A phenylalanine on one helix of the pyrophosphatase PpaX, from Acidaminococcaceae, marks the site we are trying to cover, with proline-bearing loops on either side. Our binder is a helical miniprotein of 88 residues. All structures and binding effects here are computed estimates that would need confirming by experiment.

The target sequence is: MIKGIIFDFDGTLANTLPVIFACYDYSTEKVLGKKADRAPFIETFGLPLKICLTKVFGEETGSRICDEYRAYQELHHDELIQSFPKVKETLEQLQQMQIPMAVVTSKTTATCLRGARCLGIDNYFVTVIGSDIVKHPKPDAEPTRMALERLGMRPEETLCVGDAPFDIMSGKAAGCLTAAVKYTQVDAERFKSPATPDYWLTDLEDLILLVGEGTRRYQHY

The starting binder is: VTEALYEQAQRARDDPLLYYLILMKMYWVENGGPDVEIFDGAYESAEKAAKEEGISVSDFLRREYERIEDPELREILEYLIEMAEEEE

Predicted starting complex, target first:
Amino acid sequence: MIKGIIFDFDGTLANTLPVIFACYDYSTEKVLGKKADRAPFIETFGLPLKICLTKVFGEETGSRICDEYRAYQELHHDELIQSFPKVKETLEQLQQMQIPMAVVTSKTTATCLRGARCLGIDNYFVTVIGSDIVKHPKPDAEPTRMALERLGMRPEETLCVGDAPFDIMSGKAAGCLTAAVKYTQVDAERFKSPATPDYWLTDLEDLILLVGEGTRRYQHY
Amino acid sequence: VTEALYEQAQRARDDPLLYYLILMKMYWVENGGPDVEIFDGAYESAEKAAKEEGISVSDFLRREYERIEDPELREILEYLIEMAEEEE
């Protein structure tokens, strides 16, 4: 029986792609006079922004685009970040069911809290474990174990939910149950052993059926 | 493959730069590209180590480049060196 939940943030609760593409479109239009094709930029994802843009546009032009991108992002990040569908409603329902919840994220704690506040979901979490407060980030068990301790939860009664193999690996290493979400752009083939989740969620509302006893609010008669 | 890399990362837990480089390799294999937050962690580990030795971040990273033989880890190190030289 699942009695607590640990979430990843980006790609699970928060959708940051609208921010990234708005900043890219703006900055390329400002420097180049027109919006650049996104495909070459997407191929560099994961590198620091300046390196991504200098690989695509060269040192001088890429640096100018990077400066404009960062300036636009600073002004507009909070209005562009979105939650995935049904996230807030699901978190509200889980809280009403008295399911304690935490976040384990690769972002810093402060950055994650800023995003959660912008989305209006910061009040649902007992704790947020960012990369800045652990020695070994996901896929290591450390951040998940820290979240378990702060929740006061046993691993075998806790579900770790994420959109990446690292989330599943961290959860399994801590002894938790694991779920991967399908509603972000995730290649299920990448979730082979040791990252095979116990559950797949079509949307976050599927958690309502998994947690506690599925008839809890109507049981006991 | 991924299981072998996970074991390799666990063996490197006391070498923060190497740990993050192995994590980046794992992520790259799974997703077809690097991860900026793991990349940032690797760079911060190098900054800390360089400061403790009293050398530049780029000098520290170039020394690690000579020591590390894995071509994929060396490629990640090249990106880190590029970043360090731009900051300096």

That phenylalanine is Phe166, and the binder's second helix lies across it and the target's Pro137 and Pro139. The third and fifth helices reach the target's Leu47 and Pro48. We compare each variant with the parent sequence, meaning the best design so far. Mutated residues always belong to the binder, and the partners they touch belong to the target.

## Position 34

The binder's Pro34, in a loop, only grazes Phe45, Gly46 and Leu47. Is tyrosine in place of Pro34 likely to harm binding? No, it is likely neutral, and the parent sequence stays. The ring packs on Gly46 and Leu47, but the pose shifts, perhaps offsetting any gain.

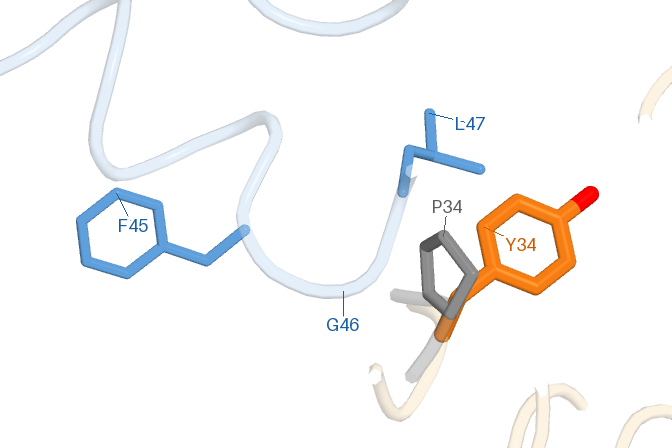
Tyrosine in place of Pro34 near Phe45, Gly46 and Leu47, with the old side chain gray, the new one orange and the target's residues blue. In every panel, a dashed line is a polar contact in that particular model; some don't hold up in repeat predictions, and the text doesn't count them.

## Position 35

Next door, Asp35 brushes Gly46. What would you expect from asparagine in place of Asp35? Expect stronger binding, probably, so we carry it forward. The local contact stays faint and does not explain the gain. Elsewhere, the binder's Glu3 gains a hydrogen bond to Ser193 and its Met83 meets Pro48, while its Glu37 stops packing on Lys107. Shedding a negative charge may help the binder settle.

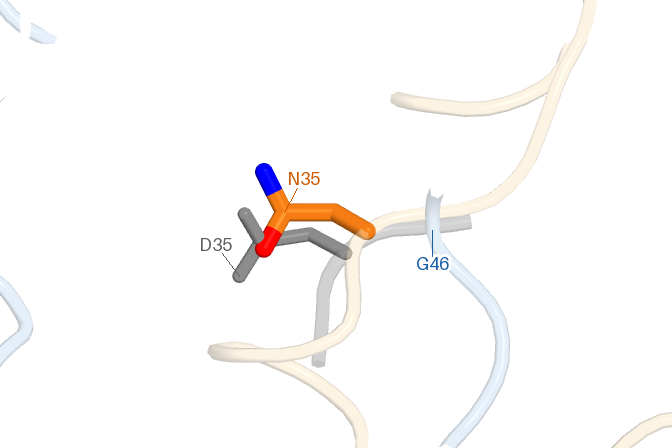
Asparagine in place of Asp35, beside the target's Gly46.

## Positions 36 and 79

Val36, in the third helix, makes a backbone hydrogen bond with Gly46 and packs on Gly46 and Leu47. Tyr79, in the fifth, rests on Leu47 and Ile51. Is the variant with leucine in place of Val36 and glutamate in place of Tyr79 predicted to be the better binder? No, it is predicted to be far worse, and we discard it. No reliable pose emerges. A charge against hydrophobic side chains is a plausible cause, but this pair cannot apportion the blame.

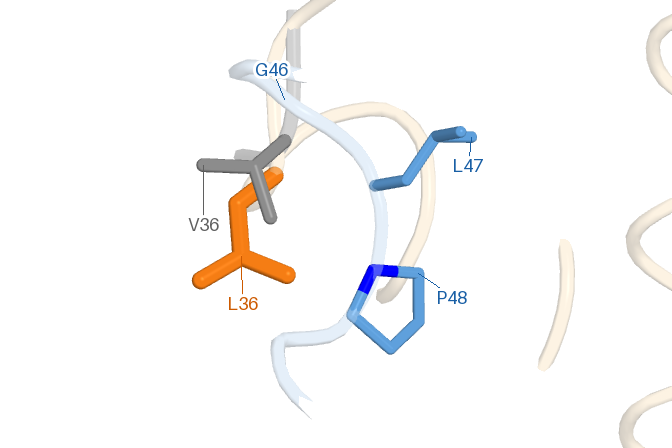
Leucine in place of Val36, with the target's Gly46, Leu47 and Pro48.

## Position 23

Leu23, in the second helix, packs on Pro139. Is phenylalanine in place of Leu23 likely to hurt binding? Yes, it is likely harmful, so leucine stays. The ring still meets Pro139, but the binder's Glu3 loses its bond to Ser193 and its Val36 leaves Leu47. The extra bulk may disturb how the binder sits.

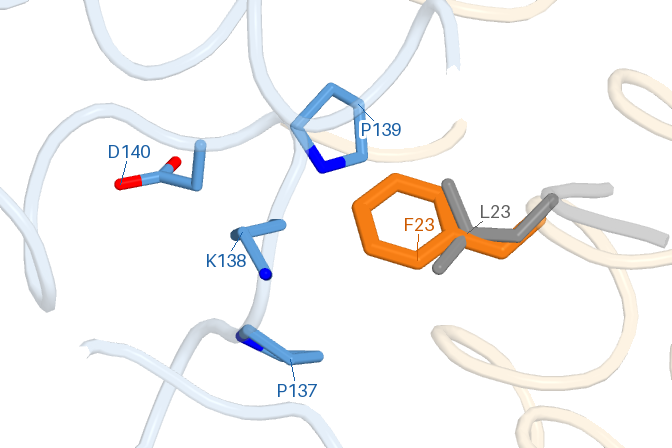
Phenylalanine in place of Leu23, by the target loop from Pro137 to Asp140.

## Position 82

Glu82, in the fifth helix, lies against Ile51. What should happen with isoleucine in place of Glu82? Expect roughly unchanged binding, so we keep the parent sequence. Isoleucine makes the same contact, suggesting that the carbons of glutamate already supply enough packing.

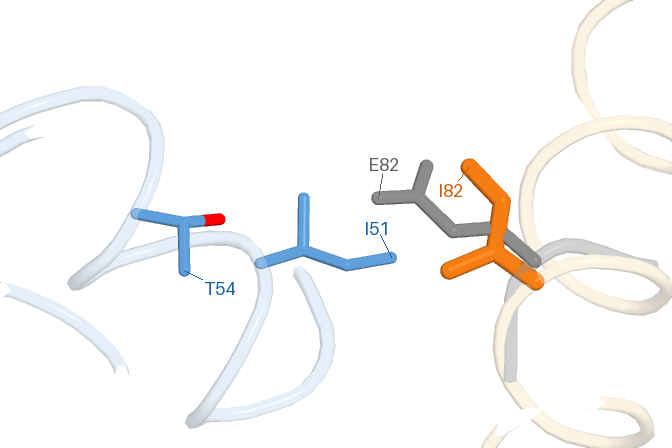
Isoleucine in place of Glu82, near the target's Ile51 and Thr54.

## Position 20

Tyr20, in the second helix, packs on Pro137. Is the variant with tryptophan in place of Tyr20 predicted to bind better? No, it is predicted worse, and tyrosine remains. Tryptophan keeps Pro137 and also reaches Ser131, so the contacts do not account for the loss. Touching more of the target is no guarantee of a better fit.

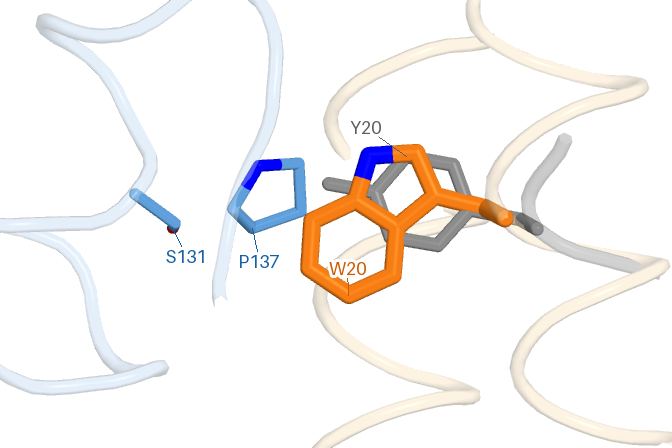
Tryptophan in place of Tyr20, with the target's Ser131 and Pro137.

## Positions 38 and 86

Ile38, in the third helix, packs on Phe166. Glu86, in the fifth, touches Lys50 and sits near the like-charged Glu59. Are glutamate in place of Ile38 and glutamine in place of Glu86 likely to harm binding? Yes, the predicted harm is large, and both are dropped. The binder has no dependable placement. Burying a carboxylate against Phe166 could be costly, as could removing the charge beside Lys50, but neither mutation is tested alone.

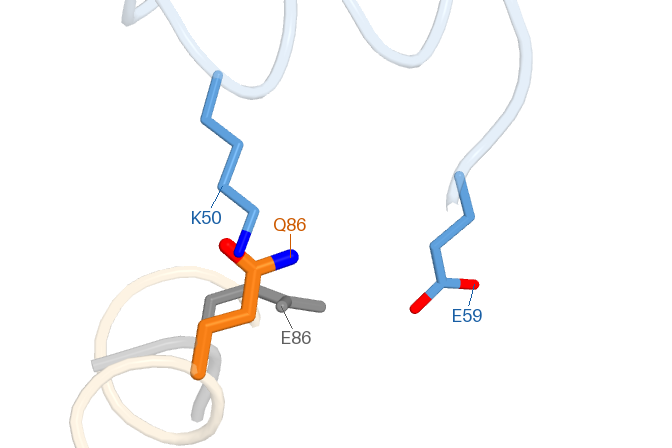
Glutamine in place of Glu86 near Lys50 and Glu59, with the variant laid onto the earlier design's pose.

## Positions 37 and 86

Glu37, in the third helix, packs on Ser106 close to the target's negative Asp10, while Glu86 still sits by Lys50 and Glu59. What would you expect from aspartate in place of both Glu37 and Glu86? Probably stronger binding, and this becomes the parent sequence. Asp37 forms a salt bridge with Lys107 and Asp86 forms one with Lys50, although the like charges remain nearby and a few contacts elsewhere lapse. The shorter side chains may present their charges better to the lysines; the credit belongs to the pair.

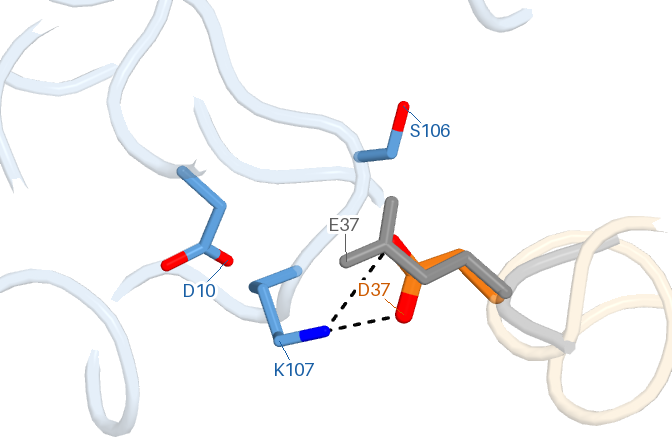
Aspartate in place of Glu37, among the target's Asp10, Ser106 and Lys107.

## Position 30

Glu30, in the second helix, makes only glancing contact with Pro165 and Arg190. Is the variant with methionine in place of Glu30 predicted to be the better binder? Yes, it is predicted better, and we adopt it. Met30 packs on Pro165, Phe166 and Met169. A flexible, nonpolar chain presumably suits this hydrophobic patch better than a carboxylate, which prefers water.

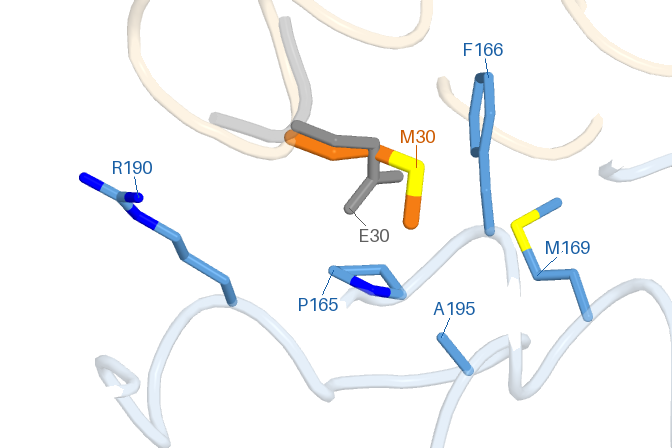
Methionine in place of Glu30, with the target's Pro165, Phe166, Met169 and Arg190.

## Positions 37 and 83

Asp37 touches Ser106 and pairs with Lys107, and Met83, in the fifth helix, packs on Pro48. Are isoleucine in place of Asp37 and leucine in place of Met83 likely to damage binding? Yes, they are likely harmful, and neither is kept. Leu83 holds Pro48 and adds Ile51, but Ile37 retains only Ser106, and the binder's Leu23 loses Pro137. The missing salt bridge is a reasonable suspect, though leucine may contribute.

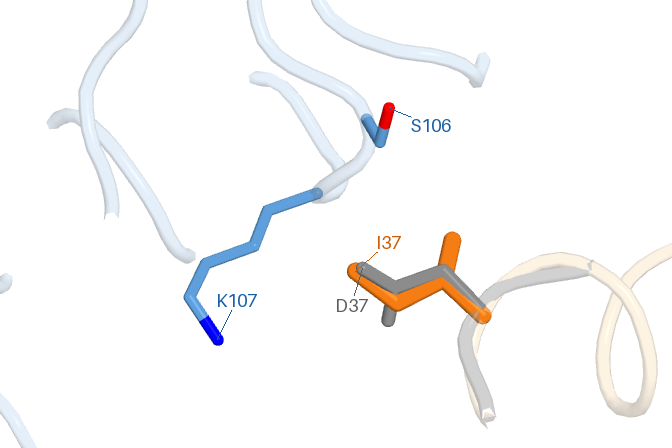
Isoleucine in place of Asp37, beside the target's Ser106 and Lys107.

## Position 55

The binder's Ile55 lies in a loop with no lasting target contact. What would valine in place of Ile55 do? Expect about the same binding, so the parent sequence stands. Valine also stays clear of the target, which probably explains the indifference.

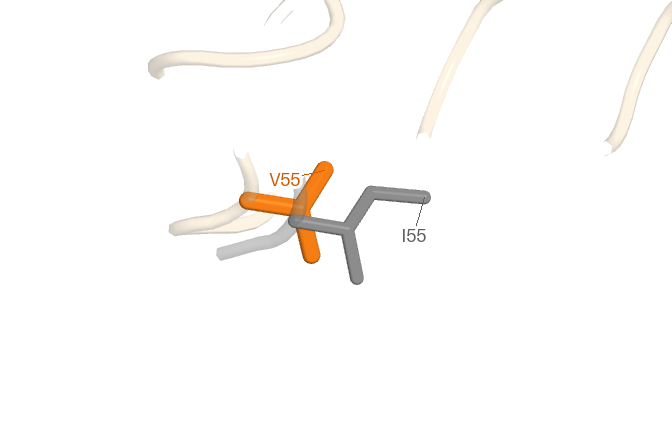
Valine in place of Ile55, with no target residue close enough to draw.

## Position 79

Tyr79 now rests on the target's Leu47, Ile51 and Lys55. Is the variant with only glutamate in place of Tyr79 predicted to bind better? No, it is predicted worse, and we keep tyrosine. Glutamate scarcely reaches Ile51, while the binder's Glu82 loses Ile51 and its Asp86 stops packing on Lys50. The broad ring seems to seat this helix, and its loss may explain part of the earlier setback with leucine in place of Val36.

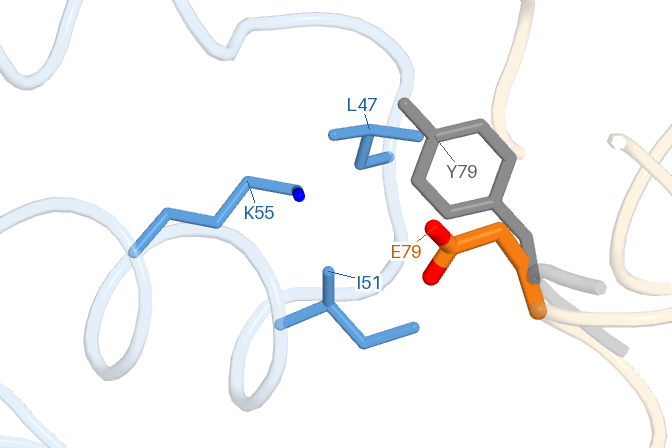
Glutamate in place of Tyr79, facing the target's Leu47, Ile51 and Lys55.

## Position 35 again

Asn35 just skims Gly46. Is serine in place of Asn35 likely to harm binding? No, it is likely neutral, and asparagine stays. Serine touches Gly46 just as lightly. This fits the idea that losing aspartate's charge matters more than asparagine's particular shape.

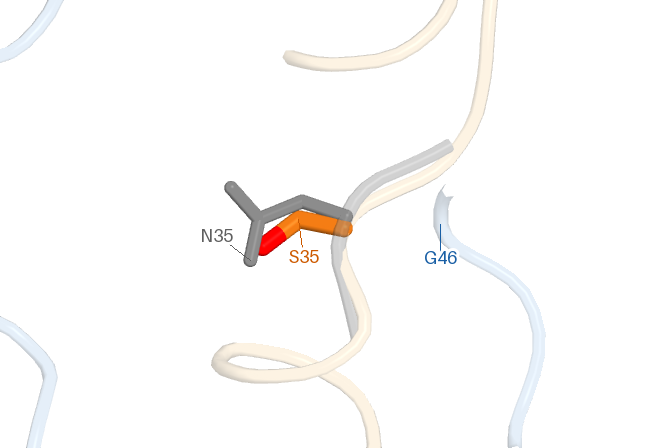
Serine in place of Asn35, next to the target's Gly46.

## Positions 6 and 82

Tyr6, in the first helix, packs on Pro139 and Met169, and Glu82 touches Ile51 near the like-charged Glu59. What would you expect from tryptophan in place of Tyr6 with lysine in place of Glu82? Expect little change in binding, so neither is carried forward. Lys82 keeps Ile51 and forms a salt bridge with Glu59, while Trp6 trades Met169 for Asp140. The binder's Gln10 loses its hydrogen bond to Asp140, and its Thr2 leaves Pro194. Gains and losses may cancel.

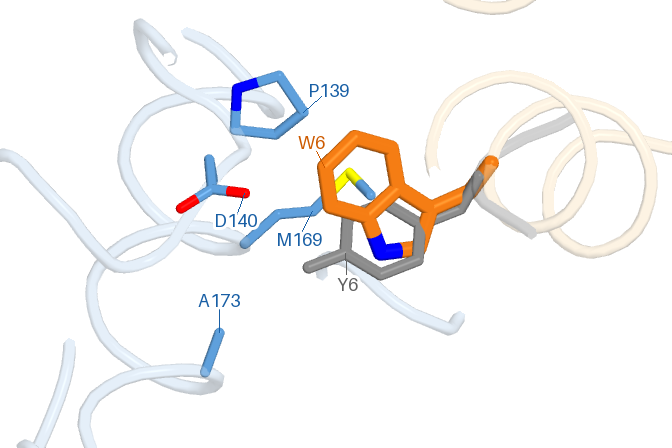
Tryptophan in place of Tyr6, with the target's Pro139, Asp140, Met169 and Ala173.

## Positions 19 and 36

Tyr19, in the second helix, packs on His136 and Pro137, while Val36 bonds to the Gly46 backbone and touches Leu47. Is the variant with glutamine in place of Tyr19 and glutamate in place of Val36 predicted to be better? No, it is predicted comparable, and the parent sequence remains. Gln19 hydrogen-bonds to His136, as the binder's Arg13 loses its backbone bond there. Glu36 packs on Pro48 instead and keeps the Gly46 bond. That bond uses only backbone atoms, which may be why it tolerates such a different side chain.

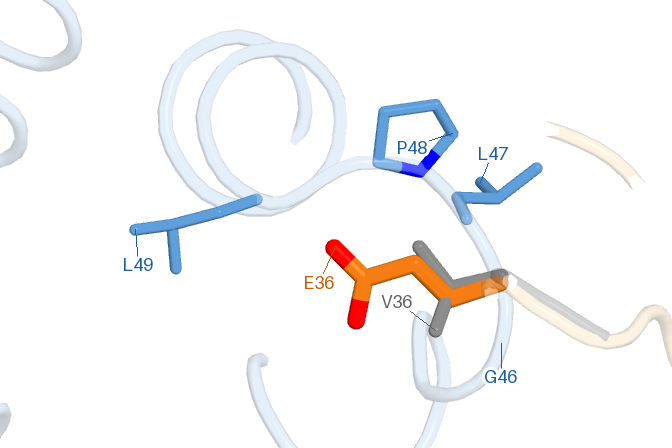
Glutamate in place of Val36, along the target's Gly46, Leu47, Pro48 and Leu49.

## Positions 14 and 34

Asp14, in a loop, forms a salt bridge with Lys135, and Pro34 now packs on Gly46 and Leu47. Are glycine in place of Asp14 and valine in place of Pro34 likely to harm binding? Yes, the predicted loss is large, and we reject the pair. Val34 keeps proline's contacts, but Gly14 loses hold of the target. The binder's Phe39 leaves Leu47 and its Asp86 stops packing on Lys50, though its Ile38 gains Phe166. The lost salt bridge and two looser loops could all contribute.

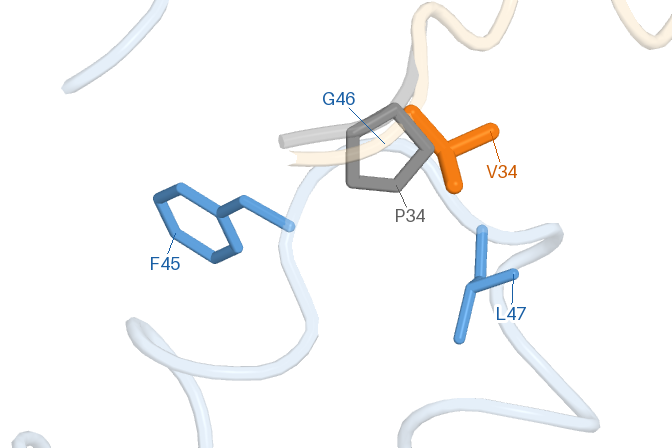
Valine in place of Pro34, near the target's Phe45, Gly46 and Leu47.

## What the target asks for

The best design has methionine in place of Glu30, asparagine in place of Asp35, and aspartate in place of both Glu37 and Glu86. It is predicted to bind far better than the starting binder, with a confidently modelled interface.

Its sequence is: VTEALYEQAQRARDDPLLYYLILMKMYWVMNGGPNVDIFDGAYESAEKAAKEEGISVSDFLRREYERIEDPELREILEYLIEMAEDEE

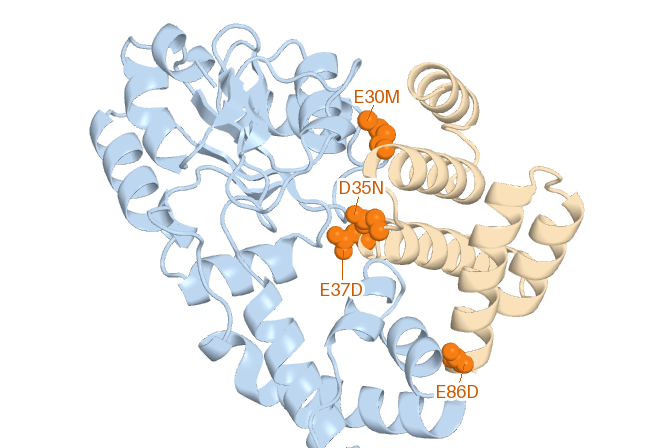
The whole final complex, with the target pale blue, the binder pale orange and the side chains that differ from the start as orange spheres.

The predictions favor a nonpolar center: the binder's Met26, Tyr27 and Met30 around the target's Phe166, and its Tyr20 and Leu23 on the Pro137 to Pro139 loop. On the other flank, they favor the ring of Tyr79 over the target's Leu47 and Ile51, and a small, neutral polar residue at binder position 35.

Around this packing, the preferred design sets aspartates at binder positions 14, 37 and 86 by the target's Lys135, Lys107 and Lys50, though the evidence for each comes from paired mutations. Its Gln10 and Arg13 hold the target's Asp140, and its Val36 bonds to the Gly46 backbone. Binder positions 55 and 82 appear forgiving.

The predictions argue against bulkier rings at binder positions 20 and 23, against carboxylates facing hydrophobic patches at 30, 79 and possibly 38, and, more tentatively, against giving up the acids that face the target's lysines.